# Reading the interface between a minibinder and a MIP18-like protein

The target is a bacterial MIP18 family-like domain-containing protein, possibly a single domain of it. Its site consists mostly of loops, mixing acidic and hydrophobic side chains with exposed backbone.

Target sequence: MSEEASVTNRPVWKAESQDQAKADAVRDGLREIMDPEIGLSIIELGLVRDLEFQPDKTWLQMIMTTPFCPYGPALLEMTRRKAEEVSGAPTTIEMGMDMWDPSMMEEGAGAEWGLF

Starting minibinder, 91 residues: GDEYFDEAYYDRYEYEVANYPRLRVLVPELRRFKRIARRIFRREFRRGLRAAGGAAGDPAVRRRIIARARRKAKLRFIIKQNRAMKAVLAQ

Structure prediction before any mutation:
């Protein structure tokens, strides 16, 4: 069992090639936002699929763990506000079309839950 | 311990799925996944009680044990239903 893959399983954002330090800051800020059903952060779950710094705004792509998530609007707004706060620019969020799967989680995040 | 299993969560999910004709075929599977989730809840609740020992007498400790067991059961259910739904929608 490989113990070294945890950081390499996270989504690779466009923002990382634009400004790695700022992308890392946004990731750290978003790590504080928790999915209330599962009790893991949206970053640990891999829900933020992409981030891009554009001339006038930050663009962020996100999914939910289920298609019928009742907490979706609240999670989206909290994510938008935090990304705006950290990036210093207005942020828009686009819903991704992928269905969430545990393979999207950060390495090690699912170990406590017996997923691997 | 079964009175602490979040029955309504799974029943609501079945109700939502049944409202979409293309997904209605999943209802029997969702019922099976709910039975699996119930077994997971029971196991994790018992594990939590054993780990807490005498501290399980404290209502706050017991509430945390219940919440954790519920989250583990819901997570496994979400994984299974997502995979089943993805398979149906790919047809």
């Amino acid at each position: 069992m490989s113990e070294e893959a945890s950081v390499t399983n996270r989504p690779v954002w466009k923002a990382e090639s634009q400004d790695q330090a700022k992308a890392d800051a946004v990731r750290d800020g978003l790590r504080e936002i928790m999915d209330p059903e599962i009790g893991l952060s949206i970053i640990e779950l891999g829900l933020v699929r992409d981030l891009e710094f554009q001339p006038d705004k930050t663009w962020l792509q996100m999914i939910m763990t289920t298609p019928f998530c009742p907490y979706g609007p609240a999670l989206l707004e909290m994510t938008r506000r935090k990304a705006e706060e950290v990036s210093g620019a207005p942020t828009t969020i686009e819903m991704g079309m992928d269905m969430w799967d545990p393979s999207m989680m950060e390495e090690g995040a699912g170990a406590e839950w017996g997923l691997f | 311990g079964d009175e602490y299993f979040d029955e309504a969560y799974y029943d609501r999910y079945e109700y939502e799925v049944a409202n979409y004709p293309r997904l209605r075929v999943l209802v029997p599977e969702l019922r099976r996944f709910k039975r699996i989730a119930r077994r997971i809840f029971r196991r994790e609740f018992r594990r939590g009680l054993r780990a807490a020992g005498g501290a399980a007498g404290d209502p706050a400790v017991r509430r945390r044990i219940i919440a954790r067991a519920r989250r583990k059961a819901k997570l496994r259910f979400i994984i299974k239903q997502n995979r089943a739904m993805k398979a149906v929608l790919a047809q």

Structures and binding outcomes here are all computed, not measured. Each variant changes the binder and is compared with the parent, the best design so far. Only predicted improvements carry forward.

## 1. p.Ile78Tyr

Binder Ile78, in helix 3, rests against target Thr65 and Trp100. Suppose it becomes tyrosine: what happens to binding?

Prediction: It probably weakens.

Tyrosine hydrogen-bonds to target Glu37 and touches Ile38, Thr65 and Thr66, but leaves Trp100. The new contacts apparently cannot replace isoleucine's fit.

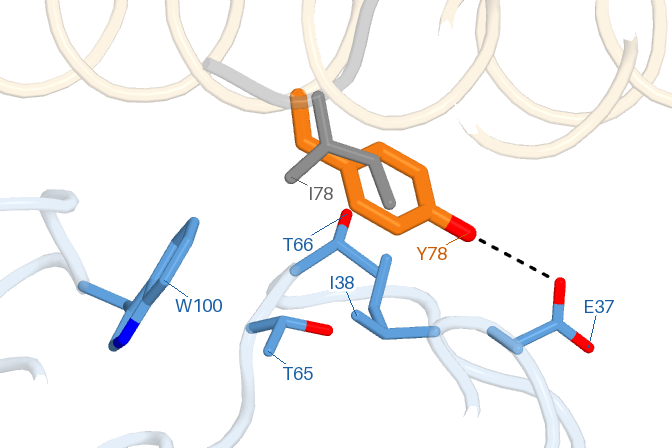
The p.Ile78Tyr change (old side chain gray, new orange) with target Glu37, Thr65 and Trp100 (blue). Only one of the repeated predictions is pictured each time, with dashes for its possible hydrogen bonds; the text counts only contacts that most of the models share.

## 2. p.Ile78Ala

Does shrinking the same isoleucine to alanine damage the interface?

Prediction: Yes, binding likely suffers.

Alanine only grazes target Thr65 and Thr66. Both replacements lose Trp100, suggesting that this space needs a medium-sized hydrophobic side chain.

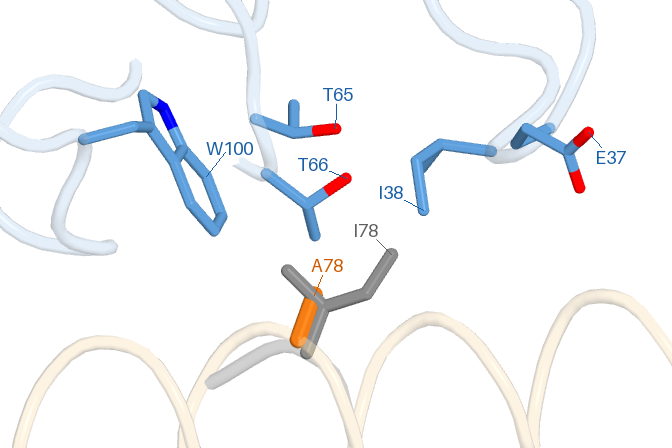
The p.Ile78Ala change with target Thr65, Thr66 and Trp100.

## 3. p.Asn82Phe

Binder Asn82, in helix 3, hydrogen-bonds to the backbone of target Thr65 and Trp100 and touches Met99. What should we expect from phenylalanine?

Prediction: Binding is likely far poorer than the parent's.

No reliable bound arrangement emerges, so the new contacts are unknown. Presumably a bulky ring cannot replace an amide that bridges two loops.

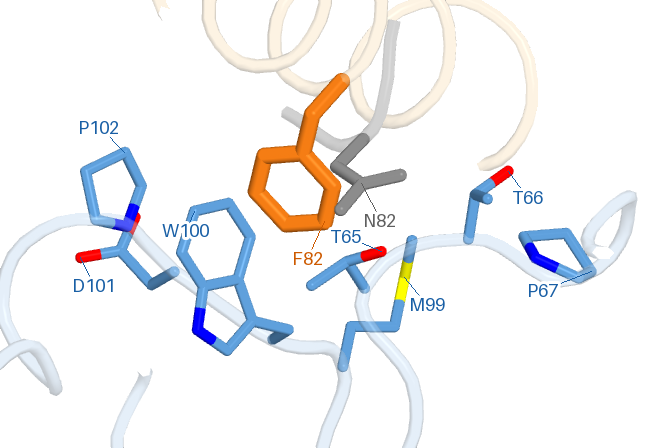
The p.Asn82Phe change with target Thr65, Met99 and Trp100.

## 4. p.Val17Ala

Binder Val17, in helix 1, leans on target Phe68. Does alanine make a better or a worse binder?

Prediction: Neither; it likely stays comparable.

Alanine hardly reaches the ring, but neighbouring binder residues may cover it well enough.

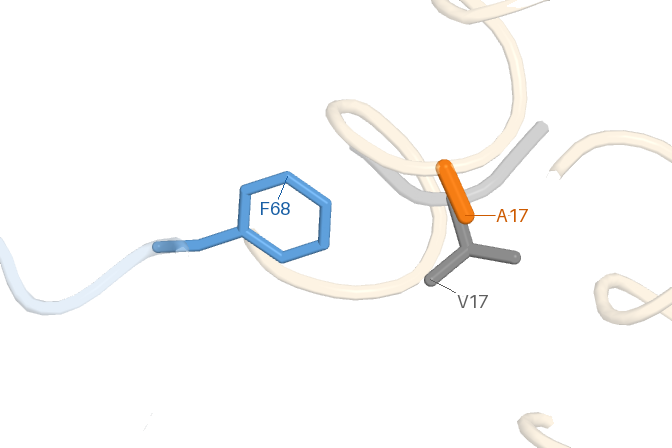
The p.Val17Ala change with target Phe68.

## 5. p.Arg83His

Binder Arg83, in helix 3, forms a salt bridge with target Asp101. Might the histidine variant bind more poorly?

Prediction: No; binding should be similar.

Histidine makes no lasting contact, so the bridge seems dispensable, as ion pairs exposed to water often are.

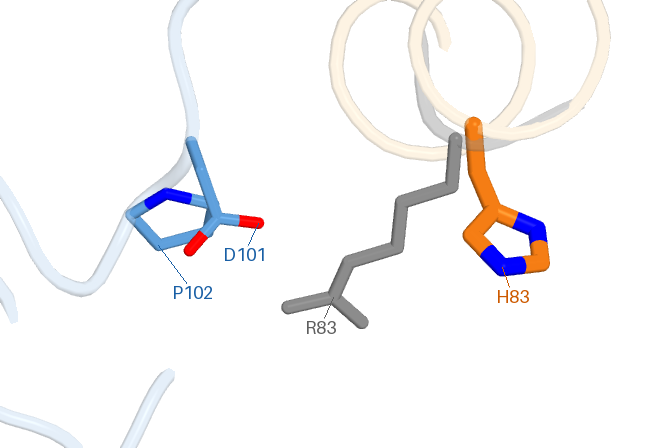
The p.Arg83His change with target Asp101 and Pro102.

## 6. p.Tyr13Gln

Binder Tyr13, in helix 1, lies against target Thr66 and Phe68. Is glutamine likely to make the binder stickier?

Prediction: Yes, likely stickier. This variant becomes the parent.

Glutamine hydrogen-bonds to target Thr66 and the Phe68 backbone, while binder Lys74 gains a salt bridge with target Glu37. A slim amide probably suits this loop's polar groups better than a ring.

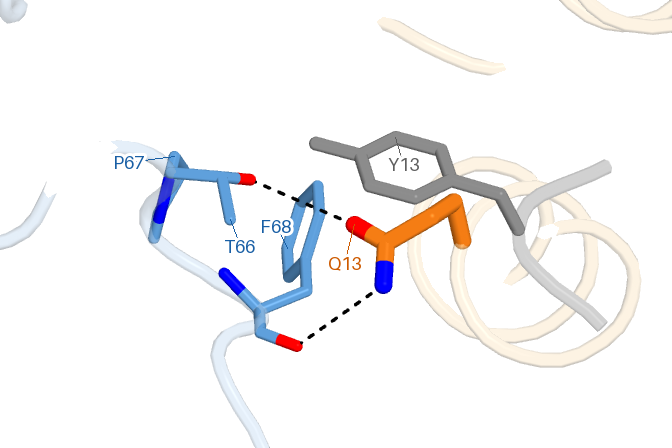
The p.Tyr13Gln change with target Thr66 and Phe68.

## 7. p.Arg76Val

Binder Arg76, in helix 3, just brushes target Trp113, Gly114 and Leu115. If valine takes its place, what happens to binding?

Prediction: Probably very little.

Valine has no steady partner, and there was apparently little to lose.

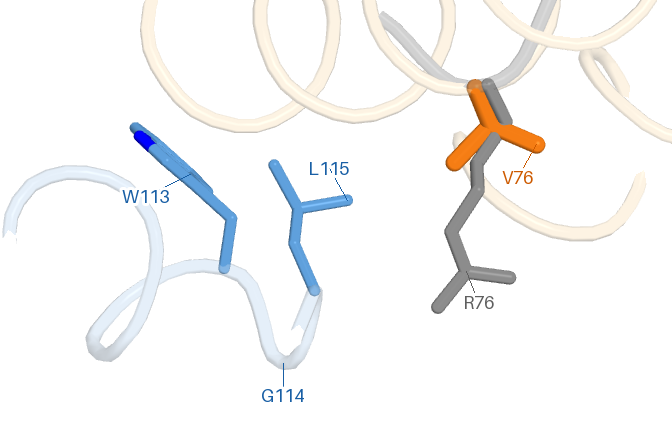
The p.Arg76Val change with target Trp113, Gly114 and Leu115.

## 8. p.Ile79Thr

Binder Ile79, in helix 3, contacts target Pro102 and Leu115. Does threonine harm the interface?

Prediction: No, it likely benefits binding. This variant becomes the parent.

Threonine keeps only Pro102. Elsewhere, binder Arg12 gains a salt bridge with target Glu37 and touches Pro70. The binder may settle differently; the local contacts alone do not explain the gain.

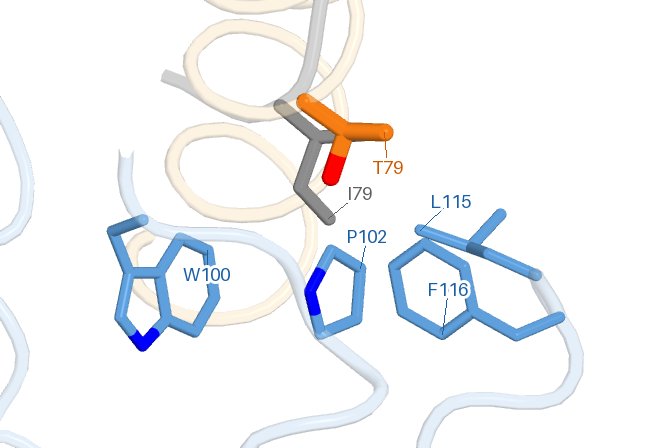
The p.Ile79Thr change with target Pro102 and Leu115.

## 9. p.Thr79Trp

Binder Thr79 now sits on target Pro102. How should tryptophan compare with the parent?

Prediction: Binding is likely comparable.

Tryptophan touches target Pro102 and Leu115. The position evidently accepts bulk, so smallness is unlikely to explain threonine's advantage over isoleucine.

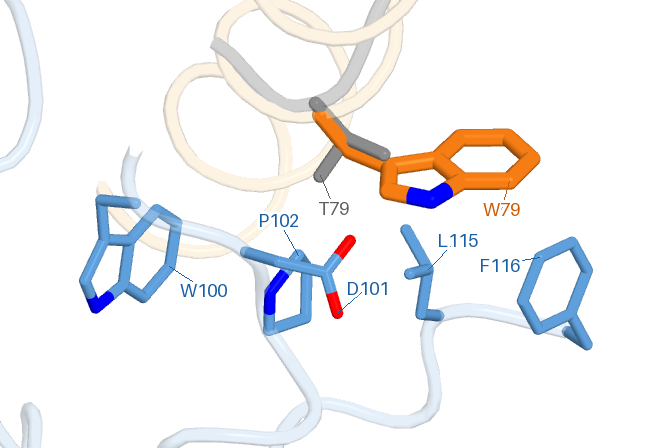
The p.Thr79Trp change with target Pro102 and Leu115.

## 10. p.Tyr9Phe, p.Tyr20Thr and p.Gln81Ala

Binder Tyr9 (helix 1) touches target Glu37, binder Tyr20 (a loop) touches target Phe68, and binder Gln81 (helix 3) skims target Thr66 and Phe68. Do these changes make a better or a worse binder?

Prediction: Likely a better binder. All three carry forward.

Phe9 still meets target Glu37, Thr20 scarcely reaches target Phe68, and Ala81 has no stable contact. These contacts offer no clear explanation, and no single change can take the credit.

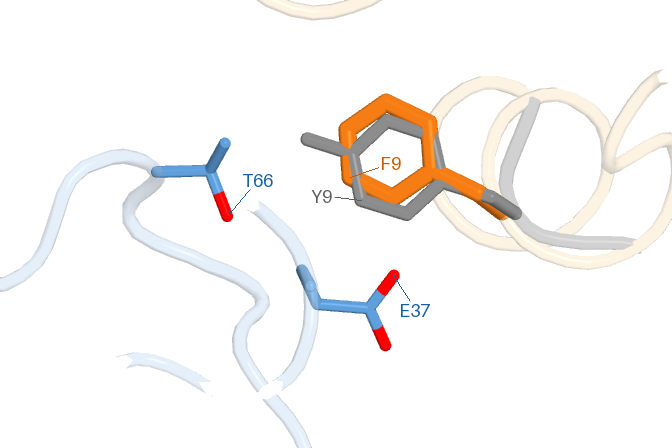
The p.Tyr9Phe change with target Glu37 and Thr66.

## 11. p.Phe9Leu, p.Gln13Met and p.Ile78Lys

Binder Phe9 touches target Glu37, binder Gln13 hydrogen-bonds to target Thr66, and binder Ile78 rests on target Thr65, Thr66 and Trp100. Might this variant bind more poorly?

Prediction: Yes, poorer binding is expected.

Leu9 keeps its contact, but Met13 loses the hydrogen bond. Lys78 leaves target Trp100 and pairs with Glu37, which loses its bridge to binder Lys74. Any of these losses could contribute.

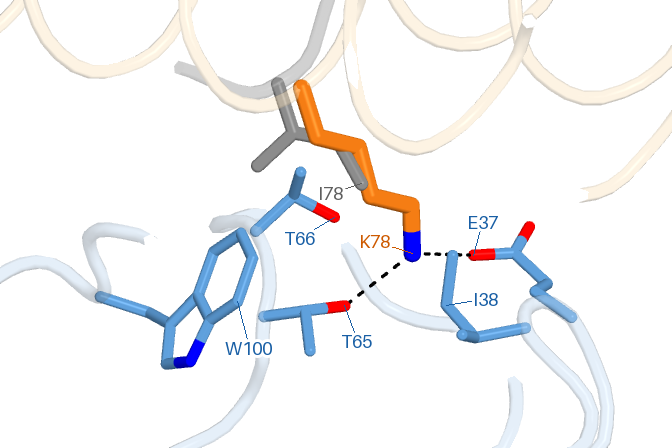
The p.Ile78Lys change with target Glu37, Thr65 and Trp100.

## 12. p.Leu75Pro

Binder Leu75, in helix 3, nestles against target Ile38 and Trp100. Is proline likely to make the binder stickier?

Prediction: No, likely far less sticky.

Proline touches target Ile38 and Trp113 but not Trp100. Lacking a backbone amide hydrogen, it probably also distorts the helix that carries most of the interface.

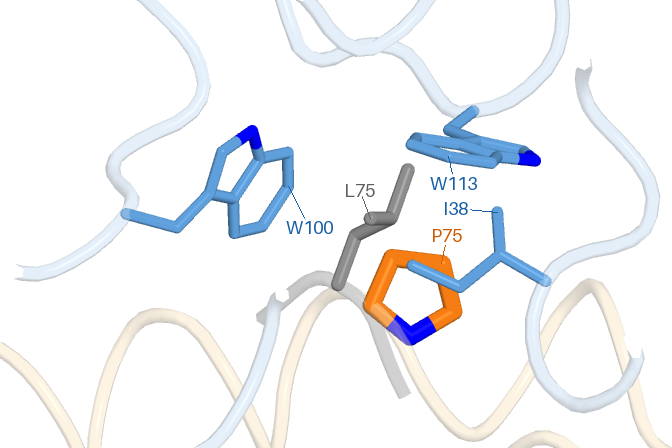
The p.Leu75Pro change with target Ile38, Trp100 and Trp113.

## 13. p.Gln13Tyr, p.Arg68Tyr and p.Ile78Trp

Binder Gln13 bonds to target Thr66, binder Arg68 (helix 3) bonds to the target's Leu115 backbone, and binder Ile78 meets target Thr65, Thr66 and Trp100. Suppose all three become aromatic: what happens to binding?

Prediction: It probably weakens greatly.

Tyr13 touches target Phe68 and Tyr68 touches target Trp113, with both hydrogen bonds gone. Trp78 retains target Trp100 but may crowd the site. Earlier variants cast suspicion on positions 13 and 78, though the effects are not separated.

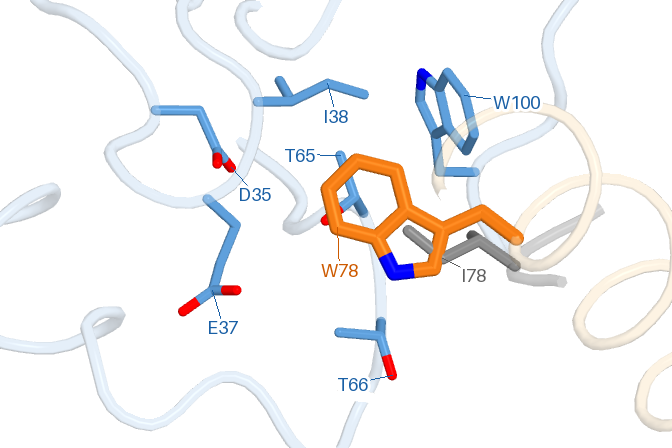
The p.Ile78Trp change with target Glu37, Ile38, Thr65 and Trp100.

## 14. p.Arg12Ala, p.Lys74His and p.Arg83Met

Binder Arg12 (helix 1) and Lys74 (helix 3) form salt bridges with target Glu37, as binder Arg83 does with target Asp101. Does replacing all three damage the interface?

Prediction: Yes, binding likely suffers severely.

Ala12 and Met83 lose touch with the target, while His74 hydrogen-bonds to target Glu37 without a salt bridge. Removing both of that glutamate's positive partners is a plausible cause.

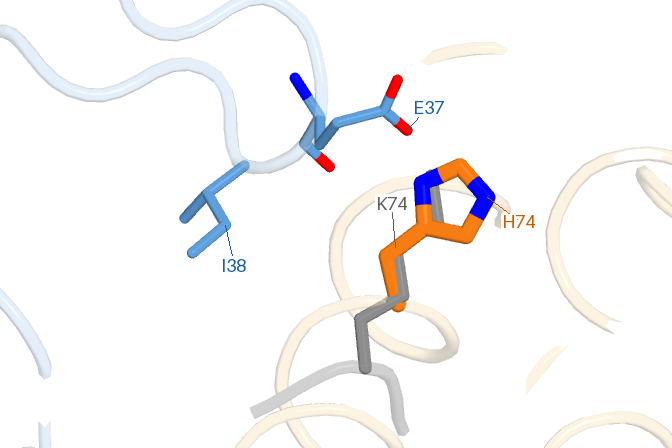
The p.Lys74His change with target Glu37 and Ile38.

## 15. p.Arg12Ile

Binder Arg12 pairs with target Glu37 and touches Pro70. What should we expect from isoleucine here alone?

Prediction: Binding is likely comparable to the parent's.

Isoleucine merely grazes target Phe68. Binder Lys74 remains, so one positive partner for target Glu37 may suffice.

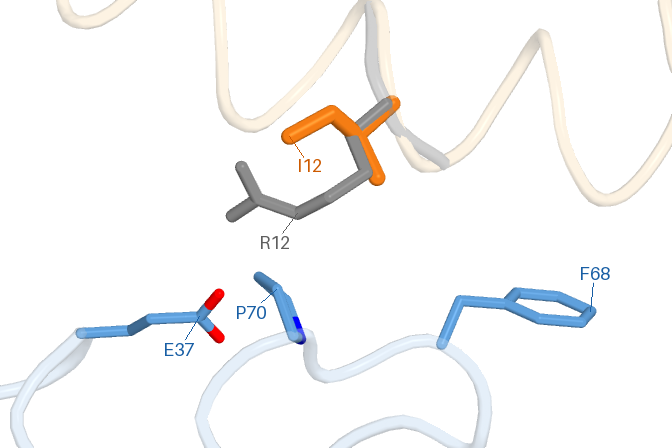
The p.Arg12Ile change with target Glu37, Phe68 and Pro70.

## 16. p.Val17Leu

Binder Val17 still leans on target Phe68. Does leucine make the binder better or worse?

Prediction: Neither; it should stay comparable.

Leucine keeps that contact. With alanine also tolerated, size seems to matter little here.

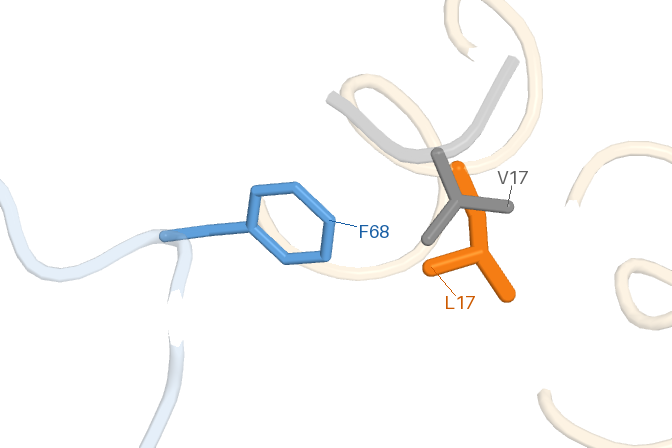
The p.Val17Leu change with target Phe68.

## 17. p.Leu89Glu

Leu89, near the binder's C-terminus, lightly touches target Met99. Might glutamate weaken binding?

Prediction: No; binding should be similar.

Glutamate makes no persistent contact, and its charge can probably stay in water.

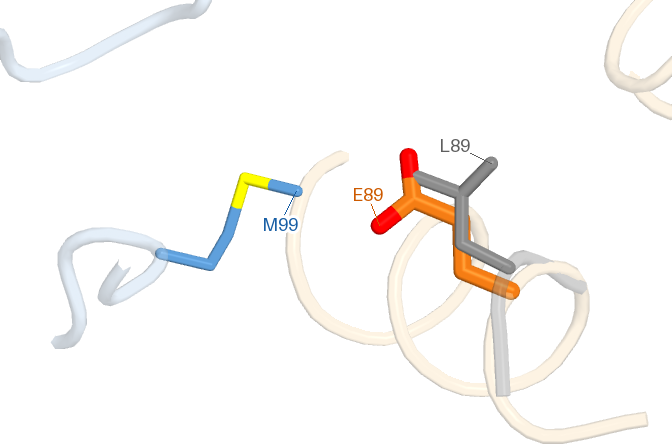
The p.Leu89Glu change with target Met99.

## 18. p.Arg76Phe

Binder Arg76 has no steady target partner in this parent. Is phenylalanine likely to make the binder stickier?

Prediction: No, likely about the same.

The ring reaches Phe116, the target's last residue. Chain ends are often mobile, which may limit what this contact is worth.

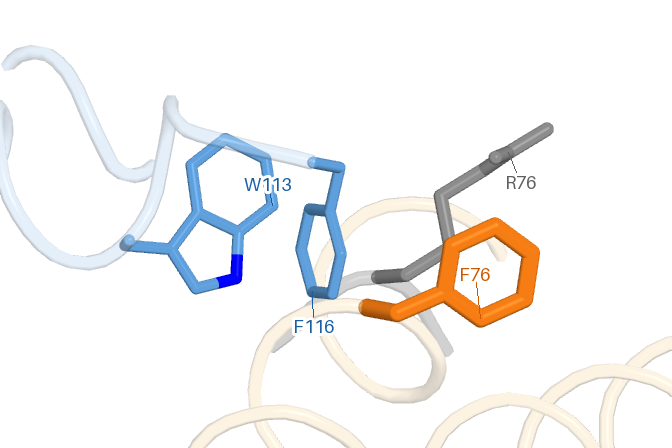
The p.Arg76Phe change with target Trp113 and Phe116.

## 19. p.Arg68Ala

Binder Arg68 lies along target Leu115 and hydrogen-bonds to its backbone. Suppose it becomes alanine: what happens to binding?

Prediction: Probably little change.

Alanine touches target Trp113 instead, again suggesting that particular contacts with this tail matter little.

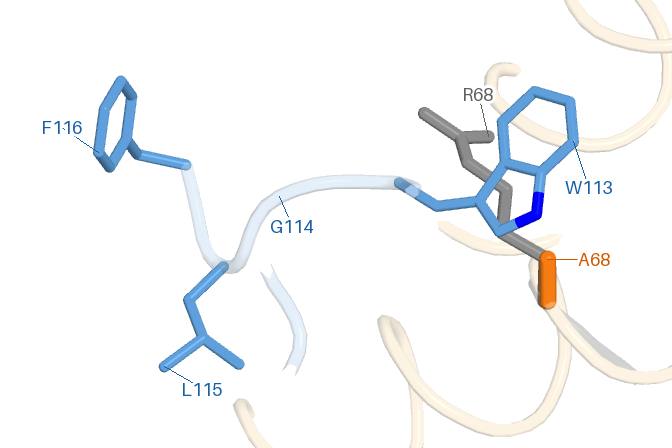
The p.Arg68Ala change with target Trp113 and Leu115.

## What this target wants from a binder

The best design is variant 10, carrying p.Tyr9Phe, p.Tyr13Gln, p.Tyr20Thr, p.Ile79Thr and p.Gln81Ala. It is predicted to bind far better than the start, with a confidently modelled interface.

Final sequence: GDEYFDEAFYDRQEYEVANTPRLRVLVPELRRFKRIARRIFRREFRRGLRAAGGAAGDPAVRRRIIARARRKAKLRFITKANRAMKAVLAQ

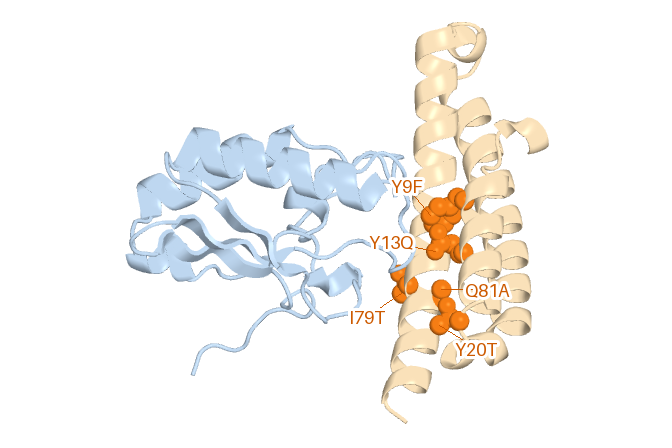
The final complex, with the target pale blue, the binder pale orange and side chains differing from the start as orange spheres.

The predictions favor an unbroken binder helix 3, with aliphatic Leu75 and Ile78 against target Trp100 and the amide of binder Asn82 bridging the backbone of target Thr65 and Trp100. They also favor glutamine at binder position 13, bonding to target Thr66, and a positive charge beside target Glu37. Binder Lys74 probably supplies that charge, although it is never changed alone. At binder position 79, threonine is preferred to isoleucine, and tryptophan does about as well. Binder Phe9, Thr20 and Ala81 are supported only as a group.

Binder positions 12, 17, 68, 76, 83 and 89 tolerate the single changes tried. The predictions disfavor proline at 75, a tiny or aromatic residue at 78, phenylalanine at 82, and removing the positive charges at 12, 74 and 83 together.